User: The ribosomal silencing factor RsfS from Clostridia presents a site where exposed backbone, hydrophobic side chains and charged groups lie close together. How does a binder cover the greasy parts while giving the polar ones suitable partners? I have an 89-residue helical minibinder to start from.

Target: MDQKAIALAAAKALDAKRGKDIVVLKVDEMTVITDYMVIATGRSVPQVKALAENVEEELAKLDLFARRREGVNEGHWCILDYGDVMVHIFHEQDREYYQLERLWSNGTNEVEFESDGNETSAEE

Starting binder: SPREAVERALRELVEEMLRKLREFVRTSPDRARAERIAARHERRVYASARSIRENAASLPMTPDNAPPVGVVIGVLGRGFDSVLERARE

A model of the two together, with the target as the first chain:
């Protein structure tokens, strides 16, 4: 399955459970650890865990399983490592503290996706 | 200084990653394949360090900012171990 499609499926799963500030970055020219990063925010520890679980559930329907899970039980910075796609889910406070996307965003590598994000942006 | 600490950590990380790539090649039963994999990852190791250096330079380098970048560098190191595990499969 195409790496970009996997990243977009993860973003869609995060959006379906009302994940906040969802960003998809193509990072294959910027880091060795993965090709795409999907970054989202949960407003509470239980929501961060629920977001991670929904990503896993939706990607399992595509026969995709995380090779490594970090931080899911703590609910502050969850990492779901699918190899060519890495999903980061932060509690709101931790998203602001780490600002992870600032290290791998250059203004031209964000992947746009069609979803509630367009509808949300249009009404704001 | 926070900038010097970040640069030292990146240098140490790159050196460790390159050592691991050499060991991966040395211990692989298929040297030609291992050399191609190692060459690809070596370019991306340098790209990783460059990206962190360039983007960290755009942030205020205060004591408050240095710890988050250092933690991200640590996550990169653990992520690289995962990359090597996949390459051995």
């Amino acid at each position: 399955m195409d790496q970009k499609a996997i990243a977009l499926a993860a973003a869609k799963a995060l959006d379906a459970k009302r994940g906040k500030d969802i960003v998809v970055l193509k990072v294959d020219e910027m880091t060795v650890i993965t090709d795409y990063m999907v970054i989202a925010t949960g407003r509470s520890v239980p929501q961060v865990k629920a977001l991670a679980e929904n990503v896993e559930e939706e990607l399992a329907k595509l026969d995709l399983f995380a090779r490594r899970r970090e931080g899911v039980n703590e609910g502050h910075w969850c990492i779901l490592d699918y190899g060519d796609v890495m999903v980061h889910i932060f509690h709101e406070q931790d998203r602001e503290y780490y600002q992870l996307e600032r290290l791998w965003s250059n203004g031209t590598n964000e992947v746009e996706f069609e979803s509630d994000g367009n509808e949300t942006s249009a009404e704001e | 200084s926070p900038r010097e600490a970040v640069e030292r950590a990146l240098r140490e990380l790159v050196e460790e990653m390159l050592r691991k790539l050499r060991e991966f090649v040395r211990t692989s039963p298929d040297r030609a394949r291992a050399e191609r994999i190692a060459a690809r990852h070596e370019r991306r190791v340098y790209a990783s360090a460059r990206s962190i250096r360039e983007n960290a330079a755009s942030l205020p380098m205060t004591p408050d900012n240095a710890p988050p970048v250092g933690v991200v560098i640590g996550v990169l190191g653990r992520g690289f171990d995962s990359v090597l595990e996949r390459a051995r499969e």

Advisor: We can compare each mutant with the parent, meaning the best design up to that point. All structures and binding effects here are computed estimates, with no experiment to confirm them.

User: What does changing binder asparagine 55 to phenylalanine do?

Advisor: Asn55, in helix 2, rests against target Leu103 and hydrogen-bonds to its backbone. The replacement is predicted to boost binding greatly, and this mutant becomes the parent. Phe55 loses the hydrogen bond but stays against Leu103, which probably suits a hydrophobic neighbor. Elsewhere, binder Ser58 and Asp64 gain hydrogen bonds to target Arg102 and Tyr97, while binder Ser51 lets go of target Met30.

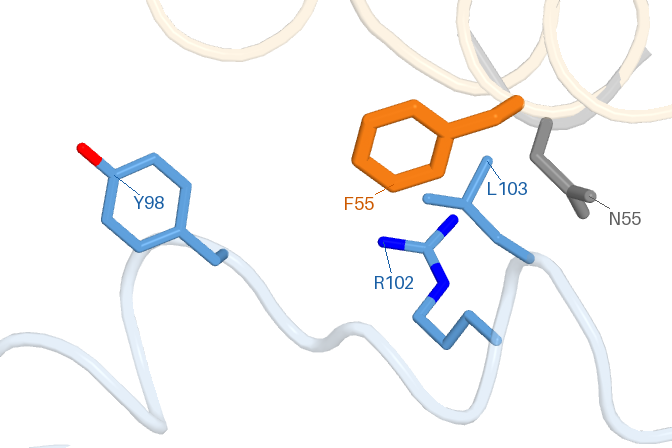
Asparagine 55 (gray) to phenylalanine (orange), with target Tyr98, Arg102 and Leu103 in blue and the old binder overlaid on the new pose. The close-ups each come from a single predicted structure, whose polar contacts are dashed; the text follows the consensus of the predictions, so the two can differ.

User: And serine 82 to glutamine?

Advisor: Ser82, in helix 3, hydrogen-bonds to target Asp81. Computed binding goes down sharply. Gln82 only grazes target Arg67, Arg68 and Asp81, suggesting that it is too long to make the same bond.

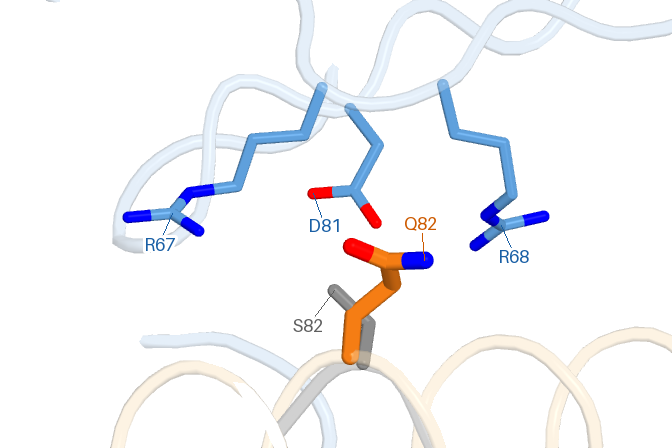
Serine 82 to glutamine, beside target Arg67, Arg68 and Asp81.

User: What about arginine 86 to tyrosine?

Advisor: Arg86, a turn farther along, lies against target Arg67 and Gly83 and forms a salt bridge with Asp84. The mutant comes out far behind in the prediction. Tyr86 merely brushes Arg67, so the lost charge pairing and packing are the likely cost.

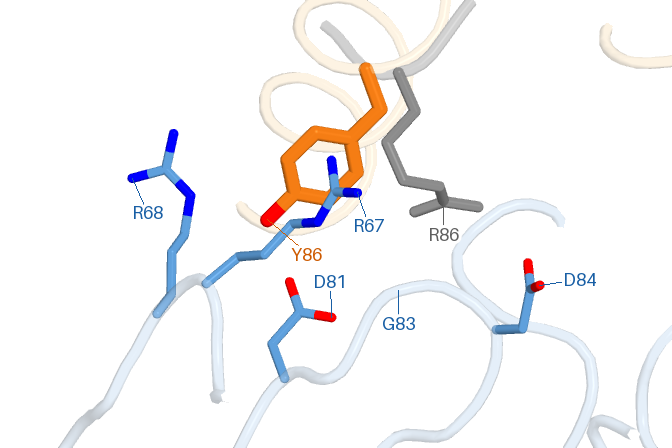
Arginine 86 to tyrosine, near target Arg67, Gly83 and Asp84.

User: Suppose we change both arginine 44 and arginine 78 to glutamate.

Advisor: Arg44, in helix 2, hydrogen-bonds to the target's loop backbone at Asp28, Thr31 and Thr34 and pairs with Asp35. Arg78, in helix 3, pairs with target Glu70. Together the replacements are predicted to impair binding severely, and no reliable bound arrangement emerges. Placing acids opposite acids plausibly causes repulsion, though neither replacement can be singled out.

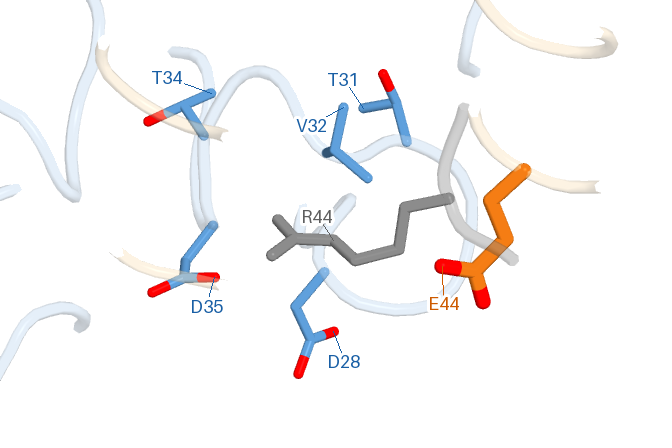
Arginine 44 to glutamate, with target Asp28, Thr31, Thr34 and Asp35.

User: How about proline 67 to glutamate with proline 68 to alanine?

Advisor: Both sit early in helix 3, where Pro67 has no lasting target contact and Pro68 touches target Tyr97 and Tyr98. Computed binding goes up, and both replacements enter the parent. Glu67 also lacks a steady partner, and Ala68 keeps only Tyr98. The contacts don't explain the gain, though removing prolines may favor a more regular helix.

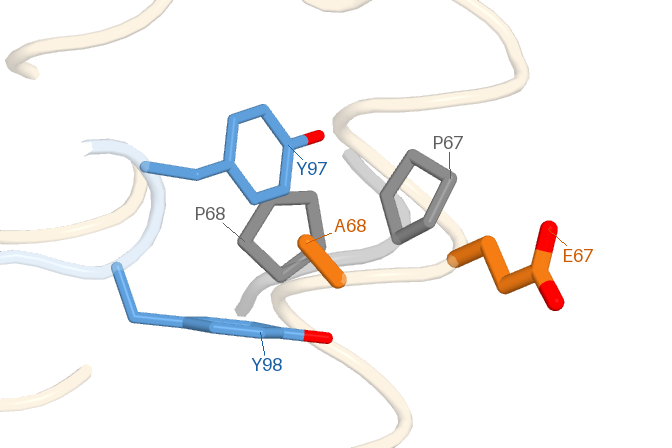
Proline 67 to glutamate and proline 68 to alanine, near target Tyr97 and Tyr98.

User: What happens with arginine 78 to phenylalanine?

Advisor: Arg78 makes its salt bridge to target Glu70 while sitting near the like charge of target Arg68. The replacement is predicted to diminish binding greatly. Phe78 contacts target Arg68, Glu70 and Ile79, and its backbone hydrogen-bonds to Arg68, but this apparently cannot make up for the salt bridge.

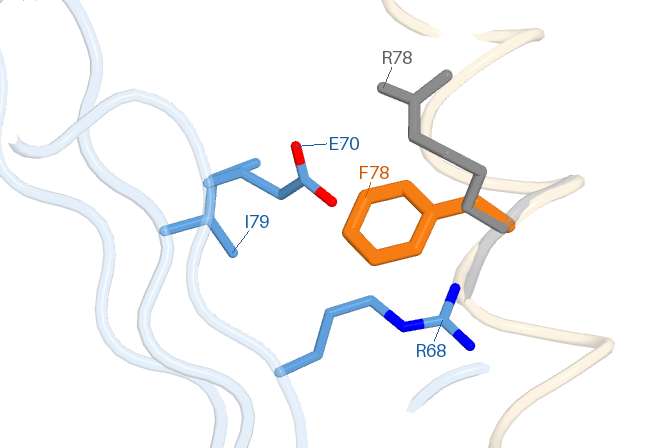
Arginine 78 to phenylalanine, among target Arg68, Glu70 and Ile79.

User: And valine 45 to leucine?

Advisor: Val45, in helix 2, nestles against target Val32. Computed binding falls steeply. Leu45 hardly meets Val32 despite its greater size, which suggests that shape matters here as well as hydrophobicity.

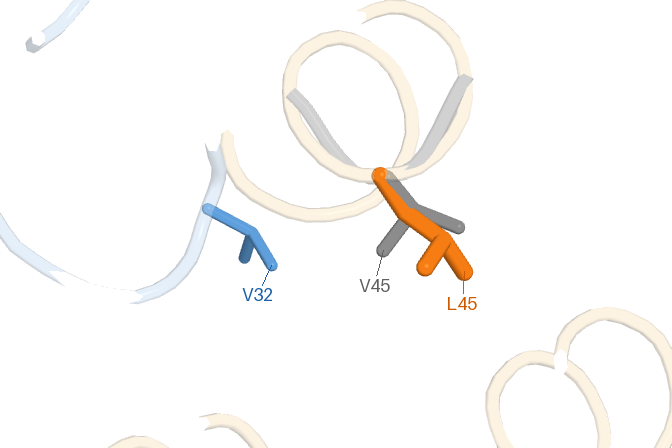
Valine 45 to leucine, opposite target Val32.

User: What of arginine 44 to asparagine plus serine 48 to lysine?

Advisor: Arg44 holds the target loop, and Ser48, a turn away, hydrogen-bonds to target Thr31 and the Val32 backbone. In the prediction this mutant trails far behind, without a dependable docking geometry. Asparagine may be too short and lysine may crowd the loop, but their effects cannot be separated.

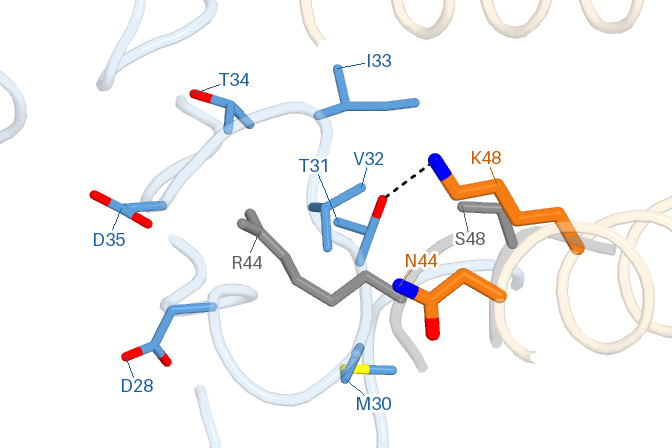
Arginine 44 to asparagine and serine 48 to lysine, by target Thr31, Val32 and Asp35.

User: Take valine 45 to aspartate with alanine 68 to leucine.

Advisor: Val45 touches target Val32, and Ala68 touches target Tyr98. The pair is predicted to impair binding heavily, leaving the binder's placement uncertain. A charge against hydrophobic Val32 is a plausible cause, although the leucine could contribute.

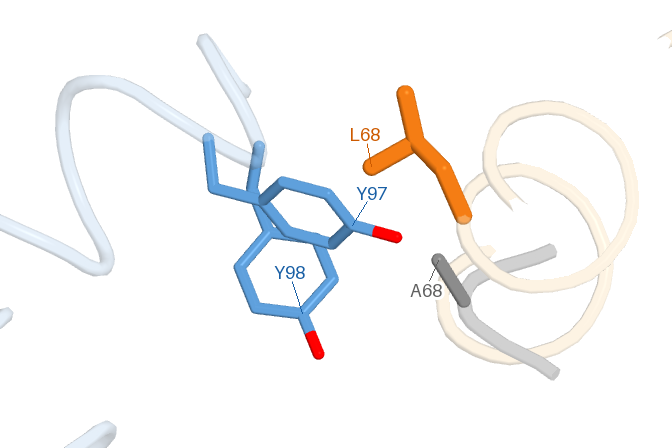
Alanine 68 to leucine, with target Tyr97 and Tyr98.

User: And phenylalanine 55 to isoleucine with alanine 68 to glutamine?

Advisor: Phe55 leans on target Leu103, and Ala68 on target Tyr98. Computed binding goes down a long way. Ile55 still reaches Leu103, while Gln68 touches target Tyr97 and Tyr98 and hydrogen-bonds to the latter. These contacts offer no clear explanation for the loss.

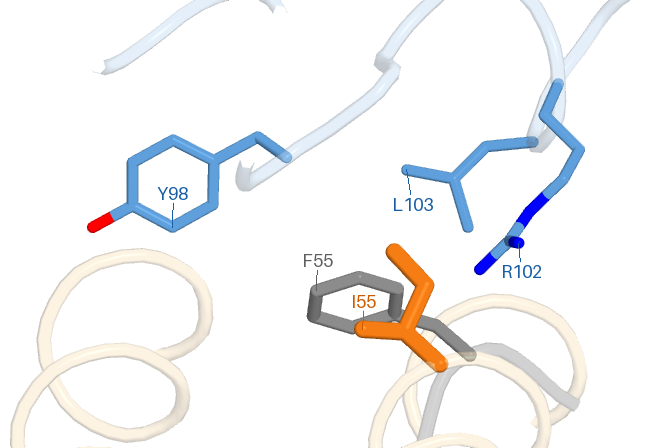
Phenylalanine 55 to isoleucine, near target Tyr98, Arg102 and Leu103.

User: What about valine 71 to alanine with valine 72 to histidine?

Advisor: Both helix 3 valines contact target Trp77, and Val72 also meets target Leu103. This mutant comes out far ahead in the prediction and becomes the parent. Ala71 now touches target Tyr98, while His72 fits among target Tyr98, Leu100 and Leu103 and hydrogen-bonds to the Tyr98 backbone. Binder Ser48 and Ser51 also gain hydrogen bonds to the backbone of target Met30. Histidine may supply packing and a polar partner while alanine makes room, but the credit belongs to the pair.

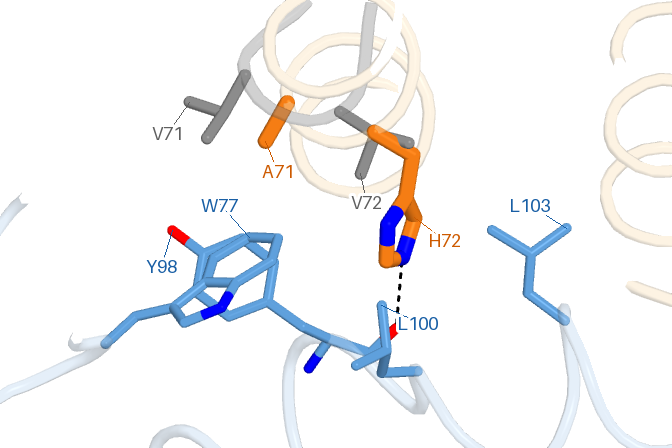
Valine 71 to alanine and valine 72 to histidine, among target Trp77, Tyr98, Leu100 and Leu103.

User: How does aspartate 64 to methionine fare?

Advisor: Asp64, early in helix 3, lies against target Tyr97 and hydrogen-bonds to it through both backbone and side chain. Predicted binding is essentially unchanged, so the parent stays. Met64 keeps the backbone bond and the packing, suggesting that the side-chain bond is dispensable.

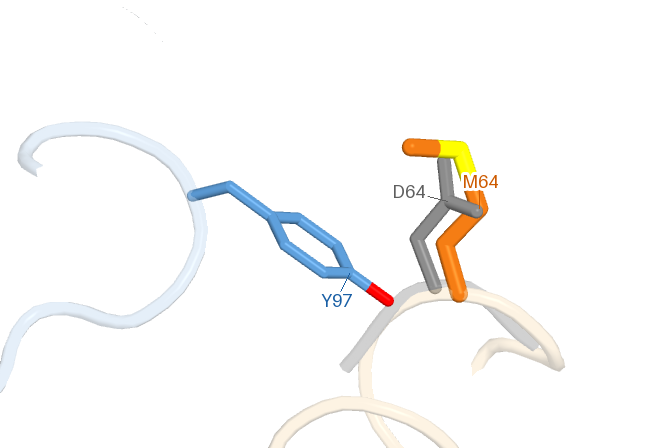
Aspartate 64 to methionine, beside target Tyr97.

User: And serine 48 to methionine with glycine 79 to glutamine?

Advisor: Ser48 hydrogen-bonds to target Met30, Thr31 and Val32, while Gly79, in helix 3, skims target Ile33 and Arg68. Computed binding holds level, and the parent is retained. Met48 keeps the Met30 backbone bond and touches Thr31 but loses serine's side-chain bonds. Gln79 reaches target Ile33 and Met86, so added packing may offset that loss.

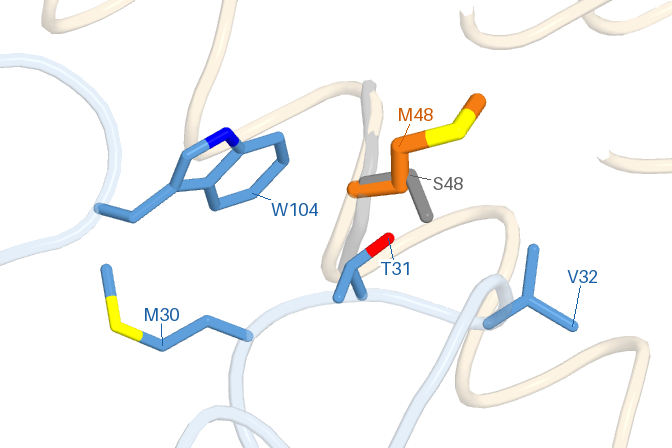
Serine 48 to methionine, with target Met30, Thr31, Val32 and Trp104.

User: What about serine 58 to glutamine?

Advisor: Ser58, in helix 2, hydrogen-bonds to target Arg102 through backbone and side chain. The prediction is roughly a tie, and serine stays. Gln58 retains a side-chain bond to Arg102, which may be all this position needs.

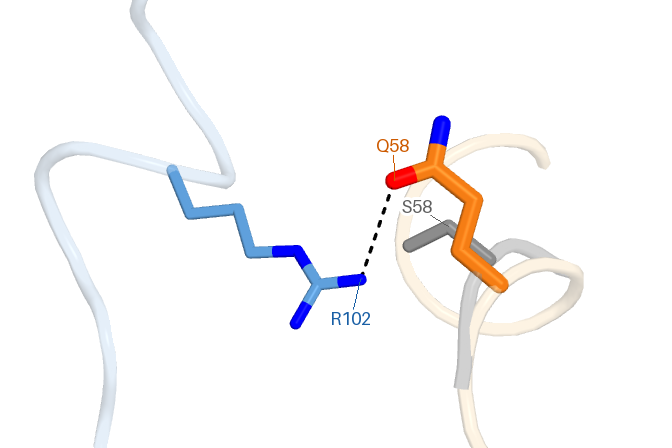
Serine 58 to glutamine, next to target Arg102.

User: Suppose we combine serine 51 to aspartate with leucine 76 to lysine.

Advisor: Ser51, in helix 2, bonds to the backbone of target Met30 and touches target Trp104. Leu76, in helix 3, lightly contacts target Thr31, Val32 and Ile33. The combination is predicted to diminish binding sharply, and no convincing complex forms. Either new charge could be costly to bury in these largely nonpolar surroundings.

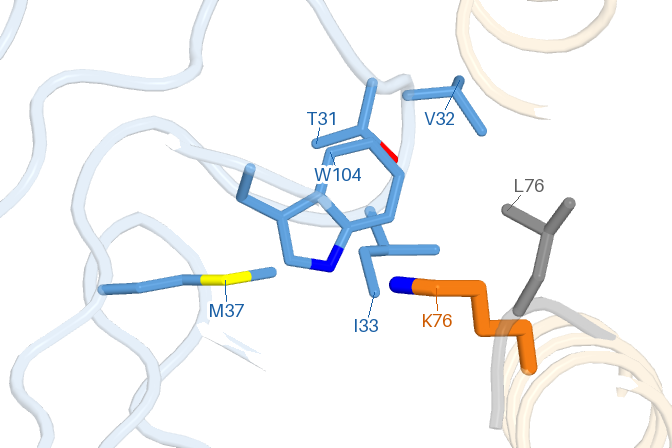
Leucine 76 to lysine, overlaid on the parent's pose near target Thr31, Val32, Ile33 and Trp104.

User: And serine 48 to leucine with glycine 79 to lysine?

Advisor: Ser48 bonds to the target loop from Met30 to Val32, and Gly79 sits just within reach of target Ile33 and Arg68. Computed binding drops greatly. Leu48 trades the loop for target Trp104, while Lys79 touches target Ile33 and Met86 and forms a salt bridge with Asp81. Binder Arg44 loses its bonds to target Thr31 and Thr34. A disturbed hold on the loop may outweigh the new bridge, though bulk alone is an unlikely cause, since methionine and glutamine are tolerated here.

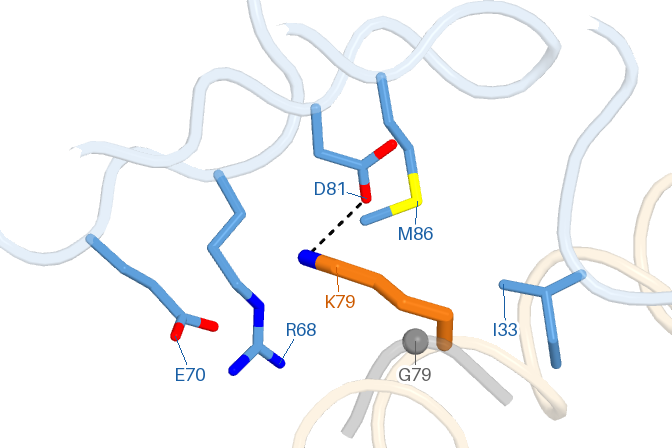
Glycine 79 to lysine, among target Ile33, Asp81 and Met86.

User: What does asparagine 65 to aspartate do?

Advisor: Asn65, in helix 3, only grazes target Gln99. Predicted binding barely moves, and the parent stands. Asp65 has no persistent target contact, consistent with a peripheral position.

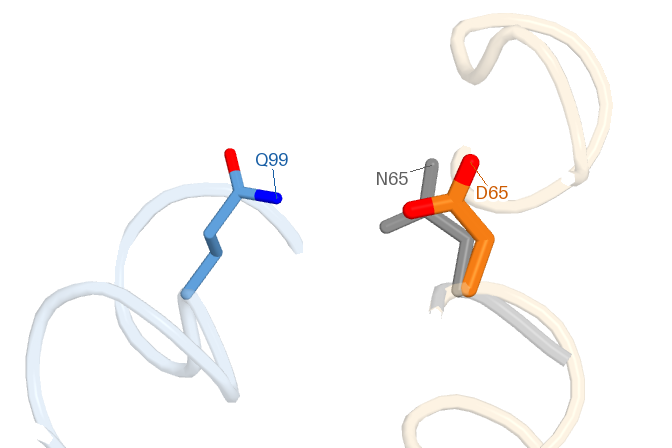
Asparagine 65 to aspartate, near target Gln99.

User: How about arginine 44 to methionine?

Advisor: Arg44 lies along the target loop, bonding to its backbone and pairing with Asp35. The mutant comes out about even in the prediction and is not carried forward. Met44 gives up those polar interactions and lies against target Glu29, Met30, Thr31 and Val32. Packing by a long, flexible side chain can apparently substitute for them.

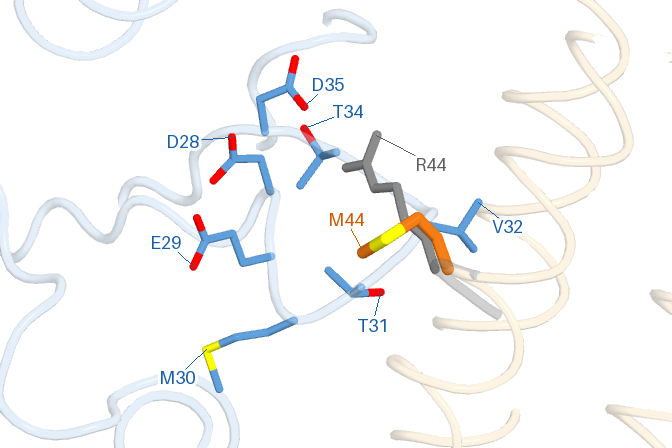
Arginine 44 to methionine, along target Glu29, Met30, Thr31, Val32 and Asp35.

User: And alanine 68 to isoleucine?

Advisor: In this parent, Ala68 touches target Tyr97 and Tyr98. Computed binding stays about the same, so alanine remains. Ile68 meets both rings, while binder Asp64 loses its backbone bond to Tyr97. There seems to be room for a larger side chain, without a net benefit.

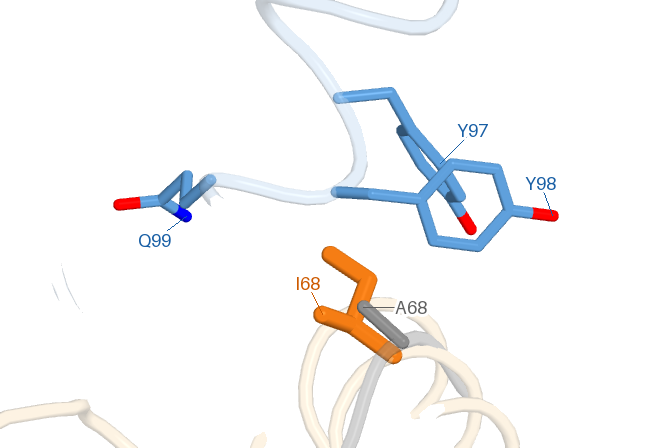
Alanine 68 to isoleucine, beside target Tyr97, Tyr98 and Gln99.

User: Which design leads overall?

Advisor: The one carrying Phe55, Glu67, Ala68, Ala71 and His72 comes out far ahead of the start in the prediction, with a confidently modeled interface.

Its sequence is: SPREAVERALRELVEEMLRKLREFVRTSPDRARAERIAARHERRVYASARSIREFAASLPMTPDNAEAVGAHIGVLGRGFDSVLERARE

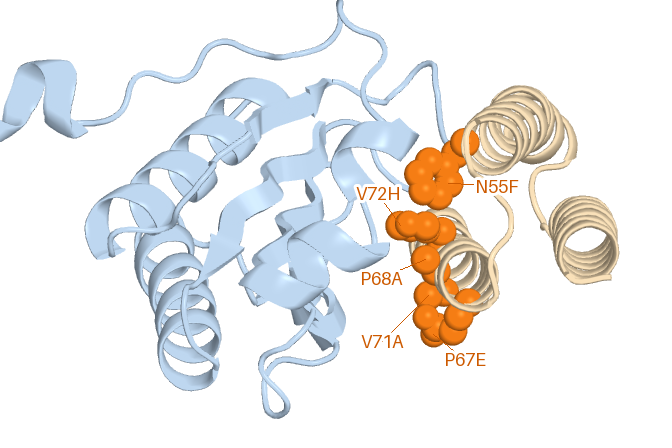
The whole complex, with the target pale blue, the binder pale orange and side chains that differ from the start as orange spheres.

User: So what does this target want from a binder?

Advisor: Against the target's helical patch around Tyr98 and Leu103, the predictions favor phenylalanine at binder position 55 and a small Ala71 paired with His72, whose ring both packs and hydrogen-bonds. Nearby, they prefer binder Glu67 and Ala68 together over two prolines.

At the target loop around Val32, they favor a compact valine at binder position 45 and a long side chain at 44, either arginine or methionine. Binder Ser48 and Ser51 supply hydrogen bonds there, although Met48 is tolerated alongside Gln79. On the target's charged face, they favor binder Arg78, a short Ser82 and Arg86, meeting target Glu70, Asp81 and Asp84 respectively. Binder positions 58, 64, 65 and 68 allow some variation.

The predictions argue against aromatic rings in place of the arginines at 78 and 86, and against lengthening the side chains at 45 or 82. New charges facing the Val32 loop also look unfavorable, though that evidence comes only from paired replacements.